An antibody binding this site on a chromosome segregation ATPase from Nostocales faces mixed chemistry: a hydrophobic patch lies beside an acidic loop, while arginines and glutamines line much of the remaining surface. All structures and effects on binding described here come from a prediction model, not from experiment.

Target sequence: MQTPESEKTQPQITQSVNGNWYLVSVRAKKRDFFLKYLKLAITQNKLQDLIVAIEIPQASVYEDFVLLNLSNFKAARSELQKIENFQSIERQPLNPEQVSRMLGMV

Starting Fv: VH: QVQLQESGPGLVKPSETLSLTCTVSGFSKKLQFLHWVRQAPGKGLEWLGVILTDGLTRYNTPFTSRLTISVDTSKNQFSLKLSSVTAADTAVYYCARSKPPLPFHWGQGTLVTVSS VL: EIVLTQSPDFQSVTPKEKVTITCRASQSVDDFLHWYQQKPDQSPKLLIKHASTLESGIPSRFSGSGSGTDFTLTINSLEAEDAATYYCQQSDSLPRTFGQGTKLEIK

Structure prediction before any mutation:
Amino acid sequence: MQTPESEKTQPQITQSVNGNWYLVSVRAKKRDFFLKYLKLAITQNKLQDLIVAIEIPQASVYEDFVLLNLSNFKAARSELQKIENFQSIERQPLNPEQVSRMLGMV
Amino acid sequence: QVQLQESGPGLVKPSETLSLTCTVSGFSKKLQFLHWVRQAPGKGLEWLGVILTDGLTRYNTPFTSRLTISVDTSKNQFSLKLSSVTAADTAVYYCARSKPPLPFHWGQGTLVTVSS
Amino acid sequence: EIVLTQSPDFQSVTPKEKVTITCRASQSVDDFLHWYQQKPDQSPKLLIKHASTLESGIPSRFSGSGSGTDFTLTINSLEAEDAATYYCQQSDSLPRTFGQGTKLEIK
């Protein structure tokens, strides 16, 4: 039996030059529901240029958090507040080193 | 219910380093924000900085050169070191915990006096 | 940095009267504004979170309102035990900041 964990477990960050990465807190145990409603809102309200990317940290310490790449923080927070199970977003963007650490990259 | 307790010397000499430890009754497995706040006698509350349980720090701008916050999750502790203290650093020091952007759950506070 | 300005700085009040304390933010904090009560030699105690949500165990005579830049804490029927200093605090951004405080005393 083989264990291919060394190749397929490394997450990849799509580095966007157009936006910054932000730490988003969601209600406890509701991350999957939040992501469902977020993706629906992005499609229905055409928010792809505002909410540019979604990354989901896998470590259990981050289970109630999502990383979002945003092109405009103020506009994006206004839209995020409308989404069920959104809790908060830190205004200070994450630096690339912190994003890599949260996503389990070296 | 989480409880926080500050500990450390109550008297520090000018130019030395103020060092405090906060013992938390239990760290959450989830990411937590661990803050230091101080209150000079008869004055308001001043946020000093935060450390996340994954090690990320953010310091209030006036303190970036003098302040170090660290965490030891194996001991359920986080610490403050403030170098080059003066009488202006005399205050009650509080540790606190939050989930962002939720409000603080506060420790009891400890008075630190900076005096010769 | 977001500056929070409270008004008044001090108020001497009669029991059972209504008290209003305001907090103005230098820029919008949406509803990420919280109210604490601090009695002498005690740590701050949370009263109101997210502008208007009463914390569990806090008497219903306390209420909060506002969003954006203008916020109000109201004590509907002041009790003697409400003599304390009250602080607003924003959690919209870092650094976290506090208002300068409002001291309430009983006449």
């Amino acid at each position: 039996m083989q264990t291919p964990e060394s190749e397929k477990t490394q997450p990849q960050i799509t580095q966007s030059v157009n936006g910054n990465w932000y730490l988003v807190s969601v209600r406890a145990k509701k991350r999957d529901f939040f992501l469902k409603y977020l993706k629906l809102a992005i499609t229905q309200n055409k928010l792809q240029d505002l909410i540019v990317a979604i990354e989901i940290p896998q470590a259990s310490v981050y289970e109630d958090f999502v990383l979002l790449n945003l092109s405009n923080f103020k506009a994006a927070r206004s839209e995020l507040q409308k989404i069920e199970n959104f809790q908060s977003i830190e205004r200070q963007p994450l630096n690339p080193e912190q994003v890599s650490r949260m996503l389990g990259m070296v | 219910q989480v409880q926080l307790q500050e500990s450390g010397p109550g008297l520090v000499k000018p130019s030395e380093t103020l060092s405090l430890t906060c013992t938390v009754s239990g760290f959450s497995k989830k990411l937590q924000f661990l803050h230091w706040v101080r209150q000079a006698p008869g004055k308001g509350l001043e946020w000093l900085g935060v450390i996340l349980t994954d090690g990320l720090t953010r310091y209030n701008t006036p303190f970036t050169s003098r302040l170090t916050i660290s965490v030891d999750t194996s001991k359920n502790q986080f610490s403050l070191k403030l170098s080059s203290v003066t009488a202006a650093d005399t205050a009650v020091y509080y540790c606190a915990r939050s989930k962002p952007p939720l409000p603080f759950h506060w420790g009891q506070g400890t008075l630190v006096t900076v005096s010769s | 940095e977001i500056v929070l300005t409270q008004s008044p700085d001090f108020q001497s009040v009669t029991p059972k009267e209504k008290v209003t304390i305001t907090c103005r933010a230098s820029q919008s904090v949406d509803d990420f504004l919280h109210w604490y009560q601090q009695k002498p030699d005690q740590s701050p105690k949370l009263l109101i979170k997210h502008a208007s949500t009463l914390e569990s165990g806090i008497p219903s005579r306390f209420s909060g309102s506002g969003s954006g830049t203008d916020f109000t804490l109201t004590i509907n029927s002041l009790e003697a035990e409400d003599a304390a200093t009250y602080y607003c605090q924003q959690s919209d951004s870092l650094p976290r900041t506090f208002g300068q405080g409002t001291k309430l005393e009983i006449k």

Numbering is sequential along each chain. Antibody residues are marked heavy or light, and all others belong to the target.

The first mutant combines heavy L31F and light D92Q. The leucine, in CDR-H1, rests against V61, Y62 and F65 and shares a backbone hydrogen bond with V61; the CDR-L3 aspartate forms salt bridges with R77 and R91. According to the model, binding decreases sharply, so the start remains the running best. No reliable pose emerges, leaving crowding of the patch and loss of charge both plausible.

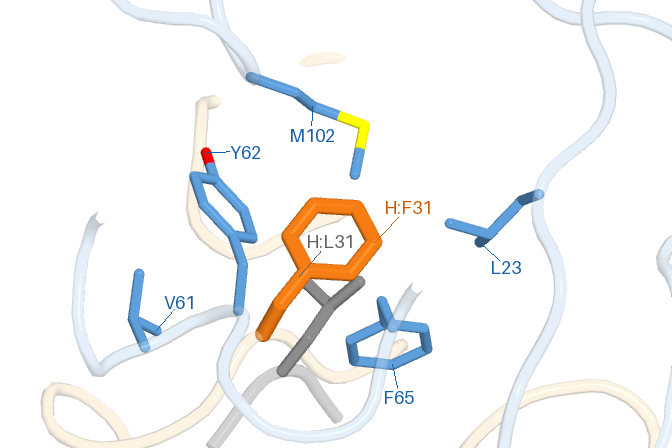
Heavy L31F near V61, Y62 and F65, with the old side chain gray, the new one orange and target residues blue. The close-ups each come from a single predicted structure, whose polar contacts are dashed; a bond that most other predictions lack is treated as absent in the text.

Next come heavy L56F and light L94F. The first leucine, in CDR-H2, lies against helical Q98, and the second, in CDR-L3, grazes E90 and Q92. Predicted affinity rises greatly, and both mutations carry forward. Heavy F56 covers N95 as well as Q98, while light F94 leans on Q92 and hydrogen-bonds to it through its backbone. The rings probably fill space better, though nearby salt bridges also rearrange and neither mutation is isolated.

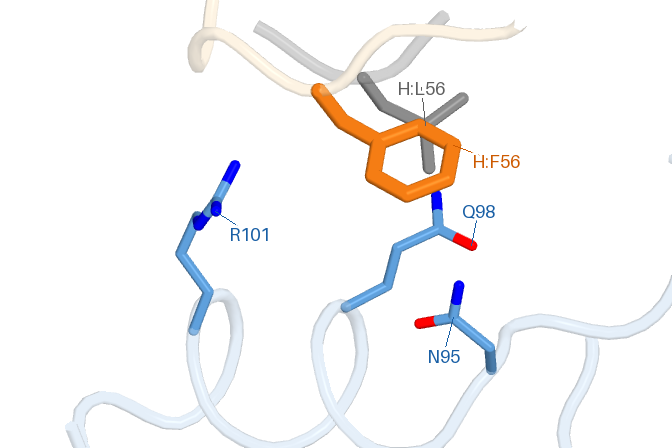
Heavy L56F beside N95, Q98 and R101.

Light D31K and light F32Y alter CDR-L1, where the aspartate pairs with R77 and the phenylalanine lies against it. The computed verdict is stabilizing, and both join the running best. Light K31 has no persistent contact, and light Y32 stays on R77. Light D30 now contacts R77 but loses R91, and light D92 regains its R77 salt bridge, so the benefit may be indirect.

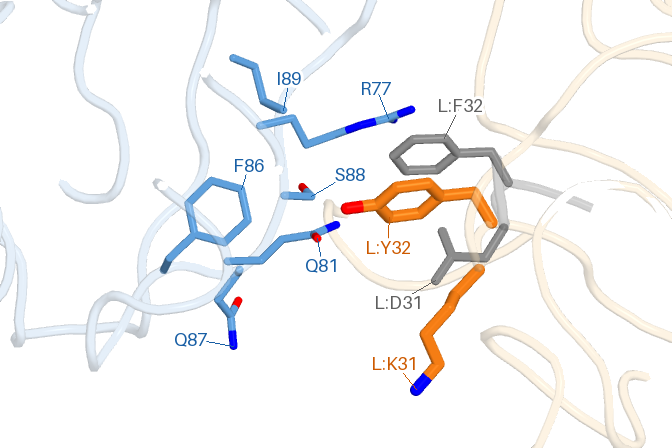
Light D31K and light F32Y near R77, Q81 and S88.

Heavy F33L and heavy G55I replace a ring resting on E90 and a glycine that brushes R101. The pair greatly weakens predicted binding and is dropped. Heavy I55 reaches Q98 and M102, but heavy L33 hardly meets E90, and heavy D54 loses Y62. The added helix contacts apparently cannot repay those losses.

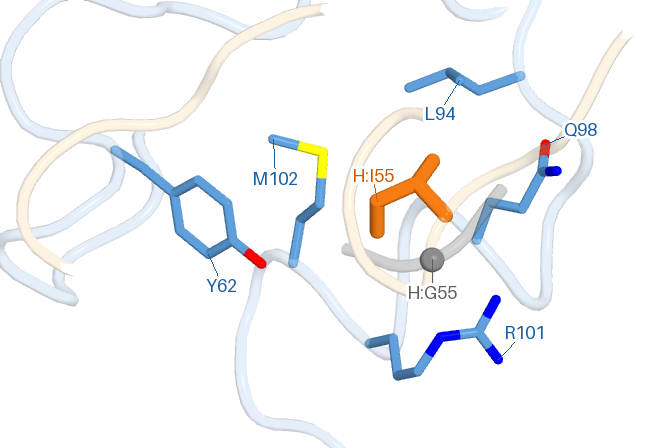
Heavy G55I near Y62, Q98 and M102, with the old binder superposed on the new pose.

Heavy D54I comes with light S93N. The aspartate hydrogen-bonds to Y62 and contacts R101; the serine only skims R91 and Q92. In this model, the mutant appears worse at binding. Heavy I54 touches Y62, L94, Q98 and M102 but cannot keep the side-chain hydrogen bond. Light N93 bonds to Q92 as light F94 loses its own bond there. Extra hydrophobic contact may be a poor exchange for established polar pairing.

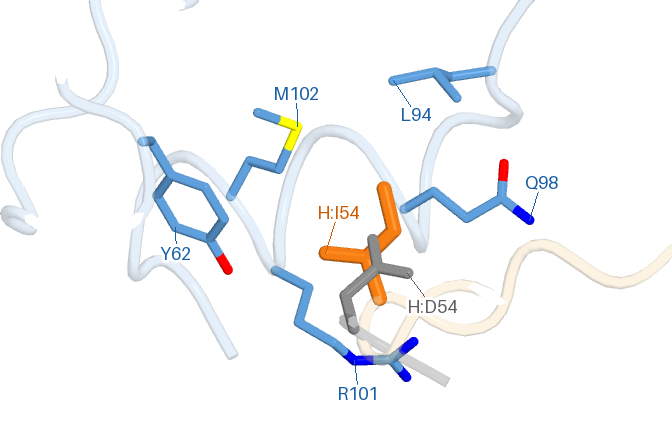
Heavy D54I among Y62, L94, Q98 and M102, with the old binder superposed on the new pose.

Heavy L31H and light F94H put histidines in place of the leucine on Y62 and F65 and the ring on Q92. The model predicts a large decrease in binding and finds no dependable pose. A polar ring may suit the hydrophobic patch poorly, although either mutation could be responsible.

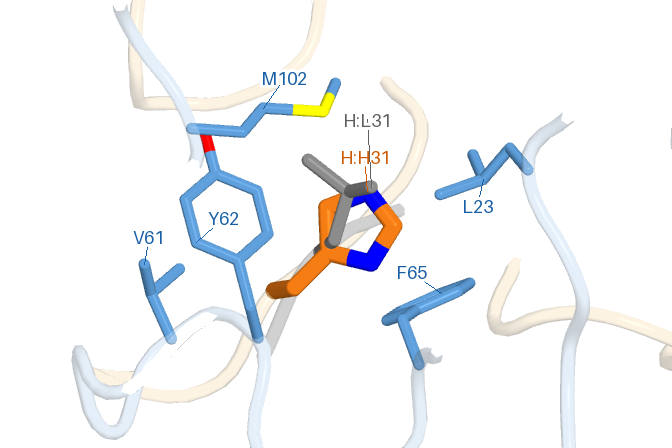
Heavy L31H beside V61, Y62 and F65.

Heavy D54T and heavy F56I change the CDR-H2 residues that engage Y62 and R101, and Q98, respectively. Against the running best, predicted affinity falls steeply. Heavy I56 still meets Q98, whereas heavy T54 touches Y62 without a hydrogen bond and lets go of R101. That casts suspicion on the missing aspartate, without clearing the isoleucine.

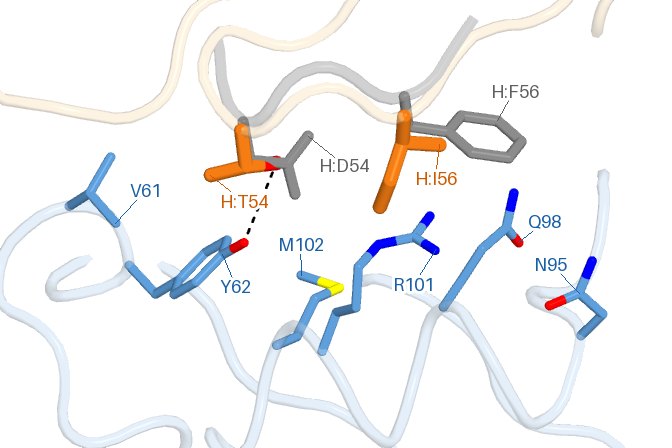
Heavy D54T and heavy F56I near Y62, Q98 and R101.

In CDR-H1, heavy K30H and heavy F33R replace the lysine salt-bridged to E63 and D64 and the ring on E90. The modelled effect is destabilizing. Heavy H30 hydrogen-bonds to both acids, and heavy R33 forms a salt bridge with E90. A mostly neutral histidine probably complements the acidic loop less well, and E90, paired with light R96 from the start, may gain little from another cation.

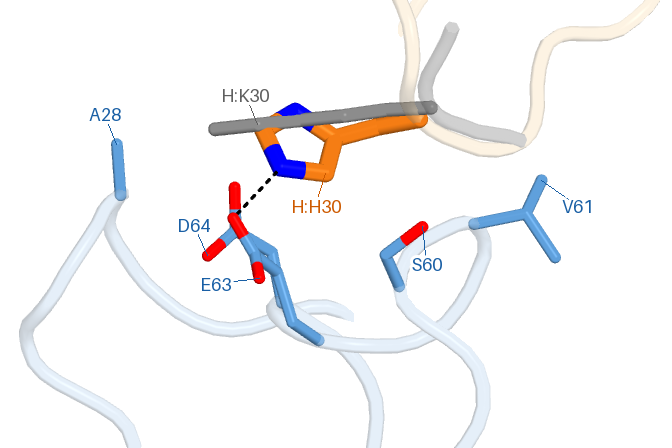
Heavy K30H beside E63 and D64.

Heavy P100K and heavy P101R alter CDR-H3. The first proline lightly brushes S25, F65, Q87 and S88, and the second sits against Q87. Predicted binding weakens drastically, with no trustworthy pose to inspect. Prolines restrict the backbone, so two long, charged replacements may disturb the loop's shape.

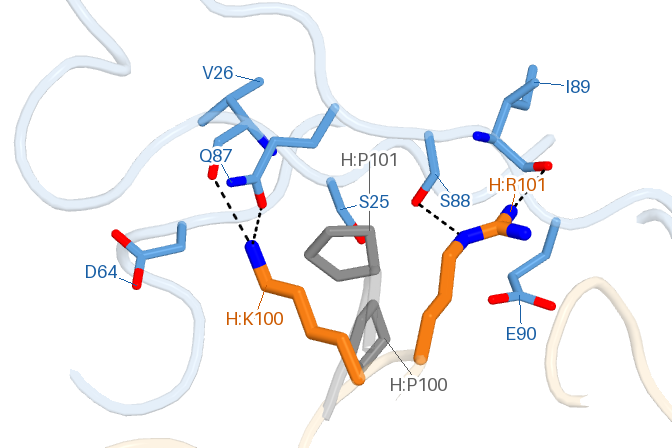
Heavy P100K and heavy P101R near S25, Q87 and S88.

Heavy K30F and heavy R58N exchange the lysine at E63 and D64 and a CDR-H2 arginine lying on Q92. In this model, the antibody appears far worse at binding. Heavy F30 merely touches E63, and heavy N58 hydrogen-bonds to Q92 while light F94 loses that bond. As with histidine, removing positive charge from beside the acidic loop is a likely cost.

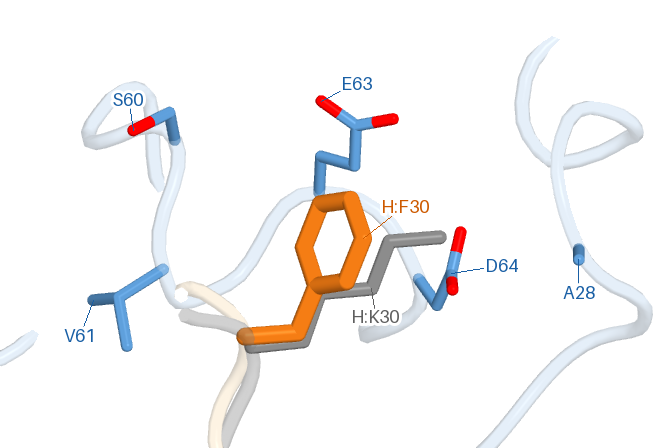
Heavy K30F beside E63 and D64.

Heavy D54F and heavy G55L replace the aspartate bonded to Y62 and the neighbouring glycine near R101. According to the model, binding decreases. Heavy F54 contacts V61 instead of Y62, and heavy L55 reaches Q98 and M102, but heavy F56 and heavy R58 lose Q98 and Q92. Bulk here seems to displace existing contacts.

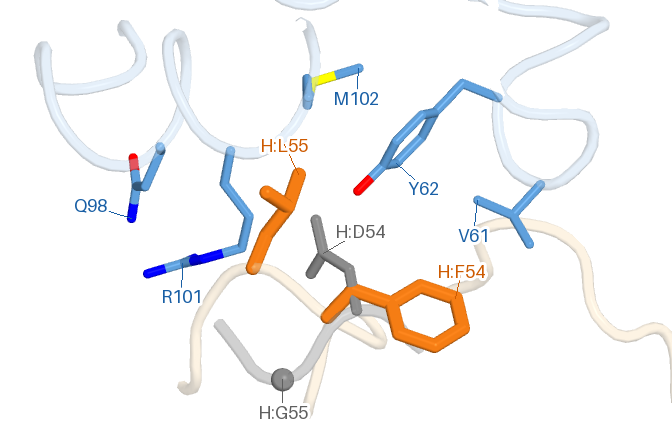
Heavy D54F and heavy G55L near V61, Y62, Q98 and M102.

Heavy F56I now accompanies light Y32L, replacing the rings on Q98 and R77. Predicted affinity stays about at baseline, and the running best stands. Heavy I56 retains Q98, while light L32 scarcely reaches R77 and light D30 slips off it. Both rings may be dispensable, or the two effects may cancel.

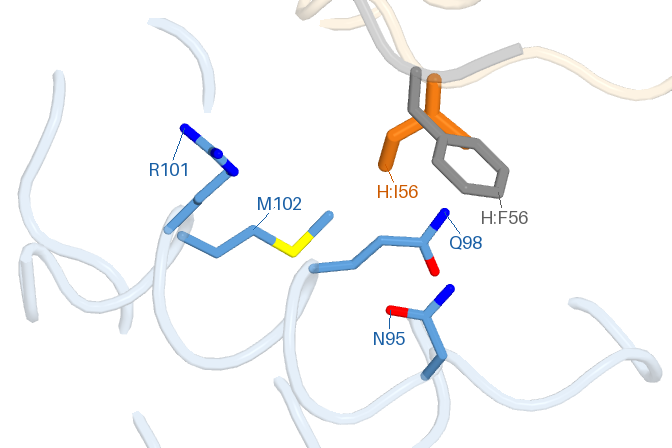
Heavy F56I beside N95, Q98 and R101.

Heavy F56L restores the starting leucine at the Q98 contact, and light D30Y replaces an aspartate that touches R77 and hydrogen-bonds to Q81. The computed verdict is strongly destabilizing. Heavy L56 keeps Q98; light Y30 lies against R77 and Q81, with the hydrogen bond passing to light Y32. Losing the heavy-chain ring or the negative charge near R77 could each contribute.

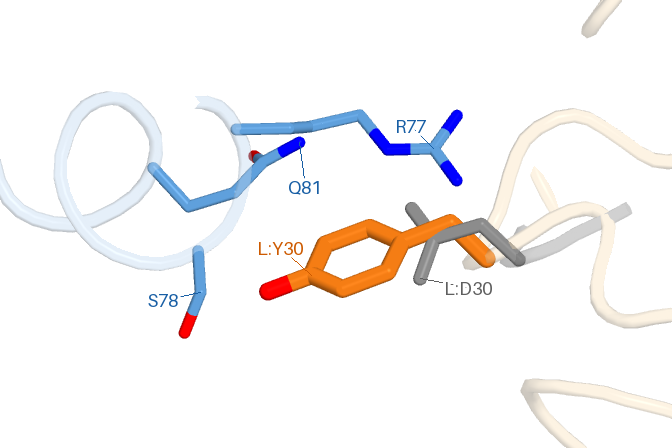
Light D30Y beside R77, S78 and Q81.

Heavy F33R returns alongside heavy T53F, replacing the ring on E90 and a CDR-H2 threonine against V61. Together they greatly weaken predicted binding, and the model cannot place the antibody with confidence. The new phenylalanine may crowd V61, and the arginine may substitute poorly for a ring.

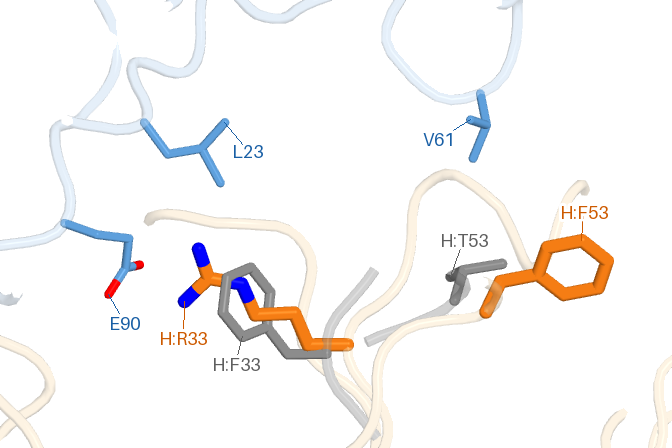
Heavy F33R and heavy T53F near L23, V61 and E90, with the mutant superposed on the earlier pose.

Heavy T53S and light Y32L trim the threonine on V61 and the tyrosine on R77. In this model, the antibody appears better at binding, and both mutations are kept. Heavy S53 makes no lasting contact and light L32 only grazes R77, so the contacts do not explain the gain.

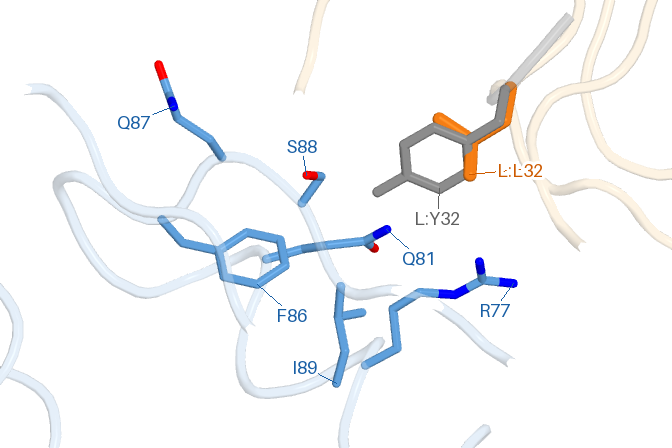
Light Y32L near R77, Q81 and S88.

Heavy L31W and light F94N replace the leucine on Y62 and F65 and the phenylalanine whose backbone bonds to Q92. The model predicts much weaker binding and yields no credible pose. Tryptophan may be too large for this spot, though the asparagine could share the blame.

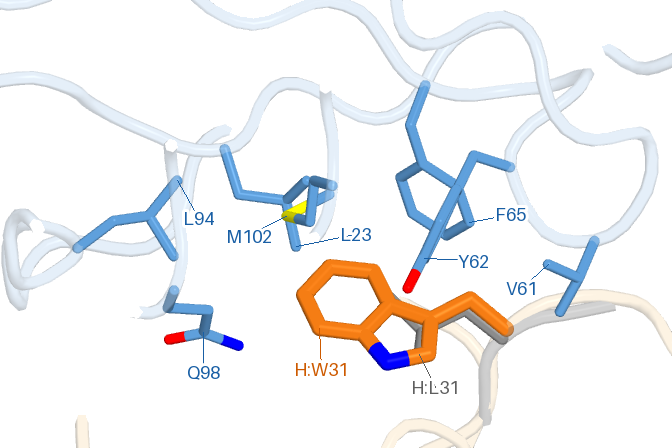
Heavy L31W beside V61, Y62 and F65.

The best design overall carries heavy T53S and L56F with light D31K, F32L and L94F. It is predicted to bind far better than the start, through a confidently modelled interface.

Final Fv: VH: QVQLQESGPGLVKPSETLSLTCTVSGFSKKLQFLHWVRQAPGKGLEWLGVILSDGFTRYNTPFTSRLTISVDTSKNQFSLKLSSVTAADTAVYYCARSKPPLPFHWGQGTLVTVSS VL: EIVLTQSPDFQSVTPKEKVTITCRASQSVDKLLHWYQQKPDQSPKLLIKHASTLESGIPSRFSGSGSGTDFTLTINSLEAEDAATYYCQQSDSFPRTFGQGTKLEIK

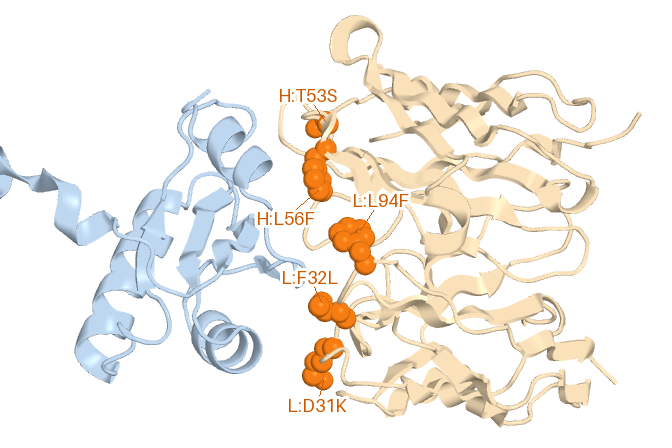
The final complex, with the target pale blue, the antibody pale orange and side chains that differ from the start as orange spheres.

The predictions favor a heavy chain that matches each patch chemically: leucine at heavy 31 against Y62 and F65, lysine at heavy 30 for E63 and D64, phenylalanine at heavy 33 on E90, and aspartate at heavy 54 to hydrogen-bond to Y62. They also favor phenylalanines at heavy 56 and light 94, near Q98 and Q92, although isoleucine at heavy 56 is tolerated in one pairing. The light chain supplies polar partners, with light D30 at Q81, light D92 at R77 and R91, and light R96 at E90.

They argue against rings at heavy 31, bulk at heavy 53 through 55, removal of matched charges, and long cations in place of the CDR-H3 prolines. Because every mutant changes two residues, these preferences are inferences, but additional contacts repeatedly fail to improve predicted binding when established ones are lost.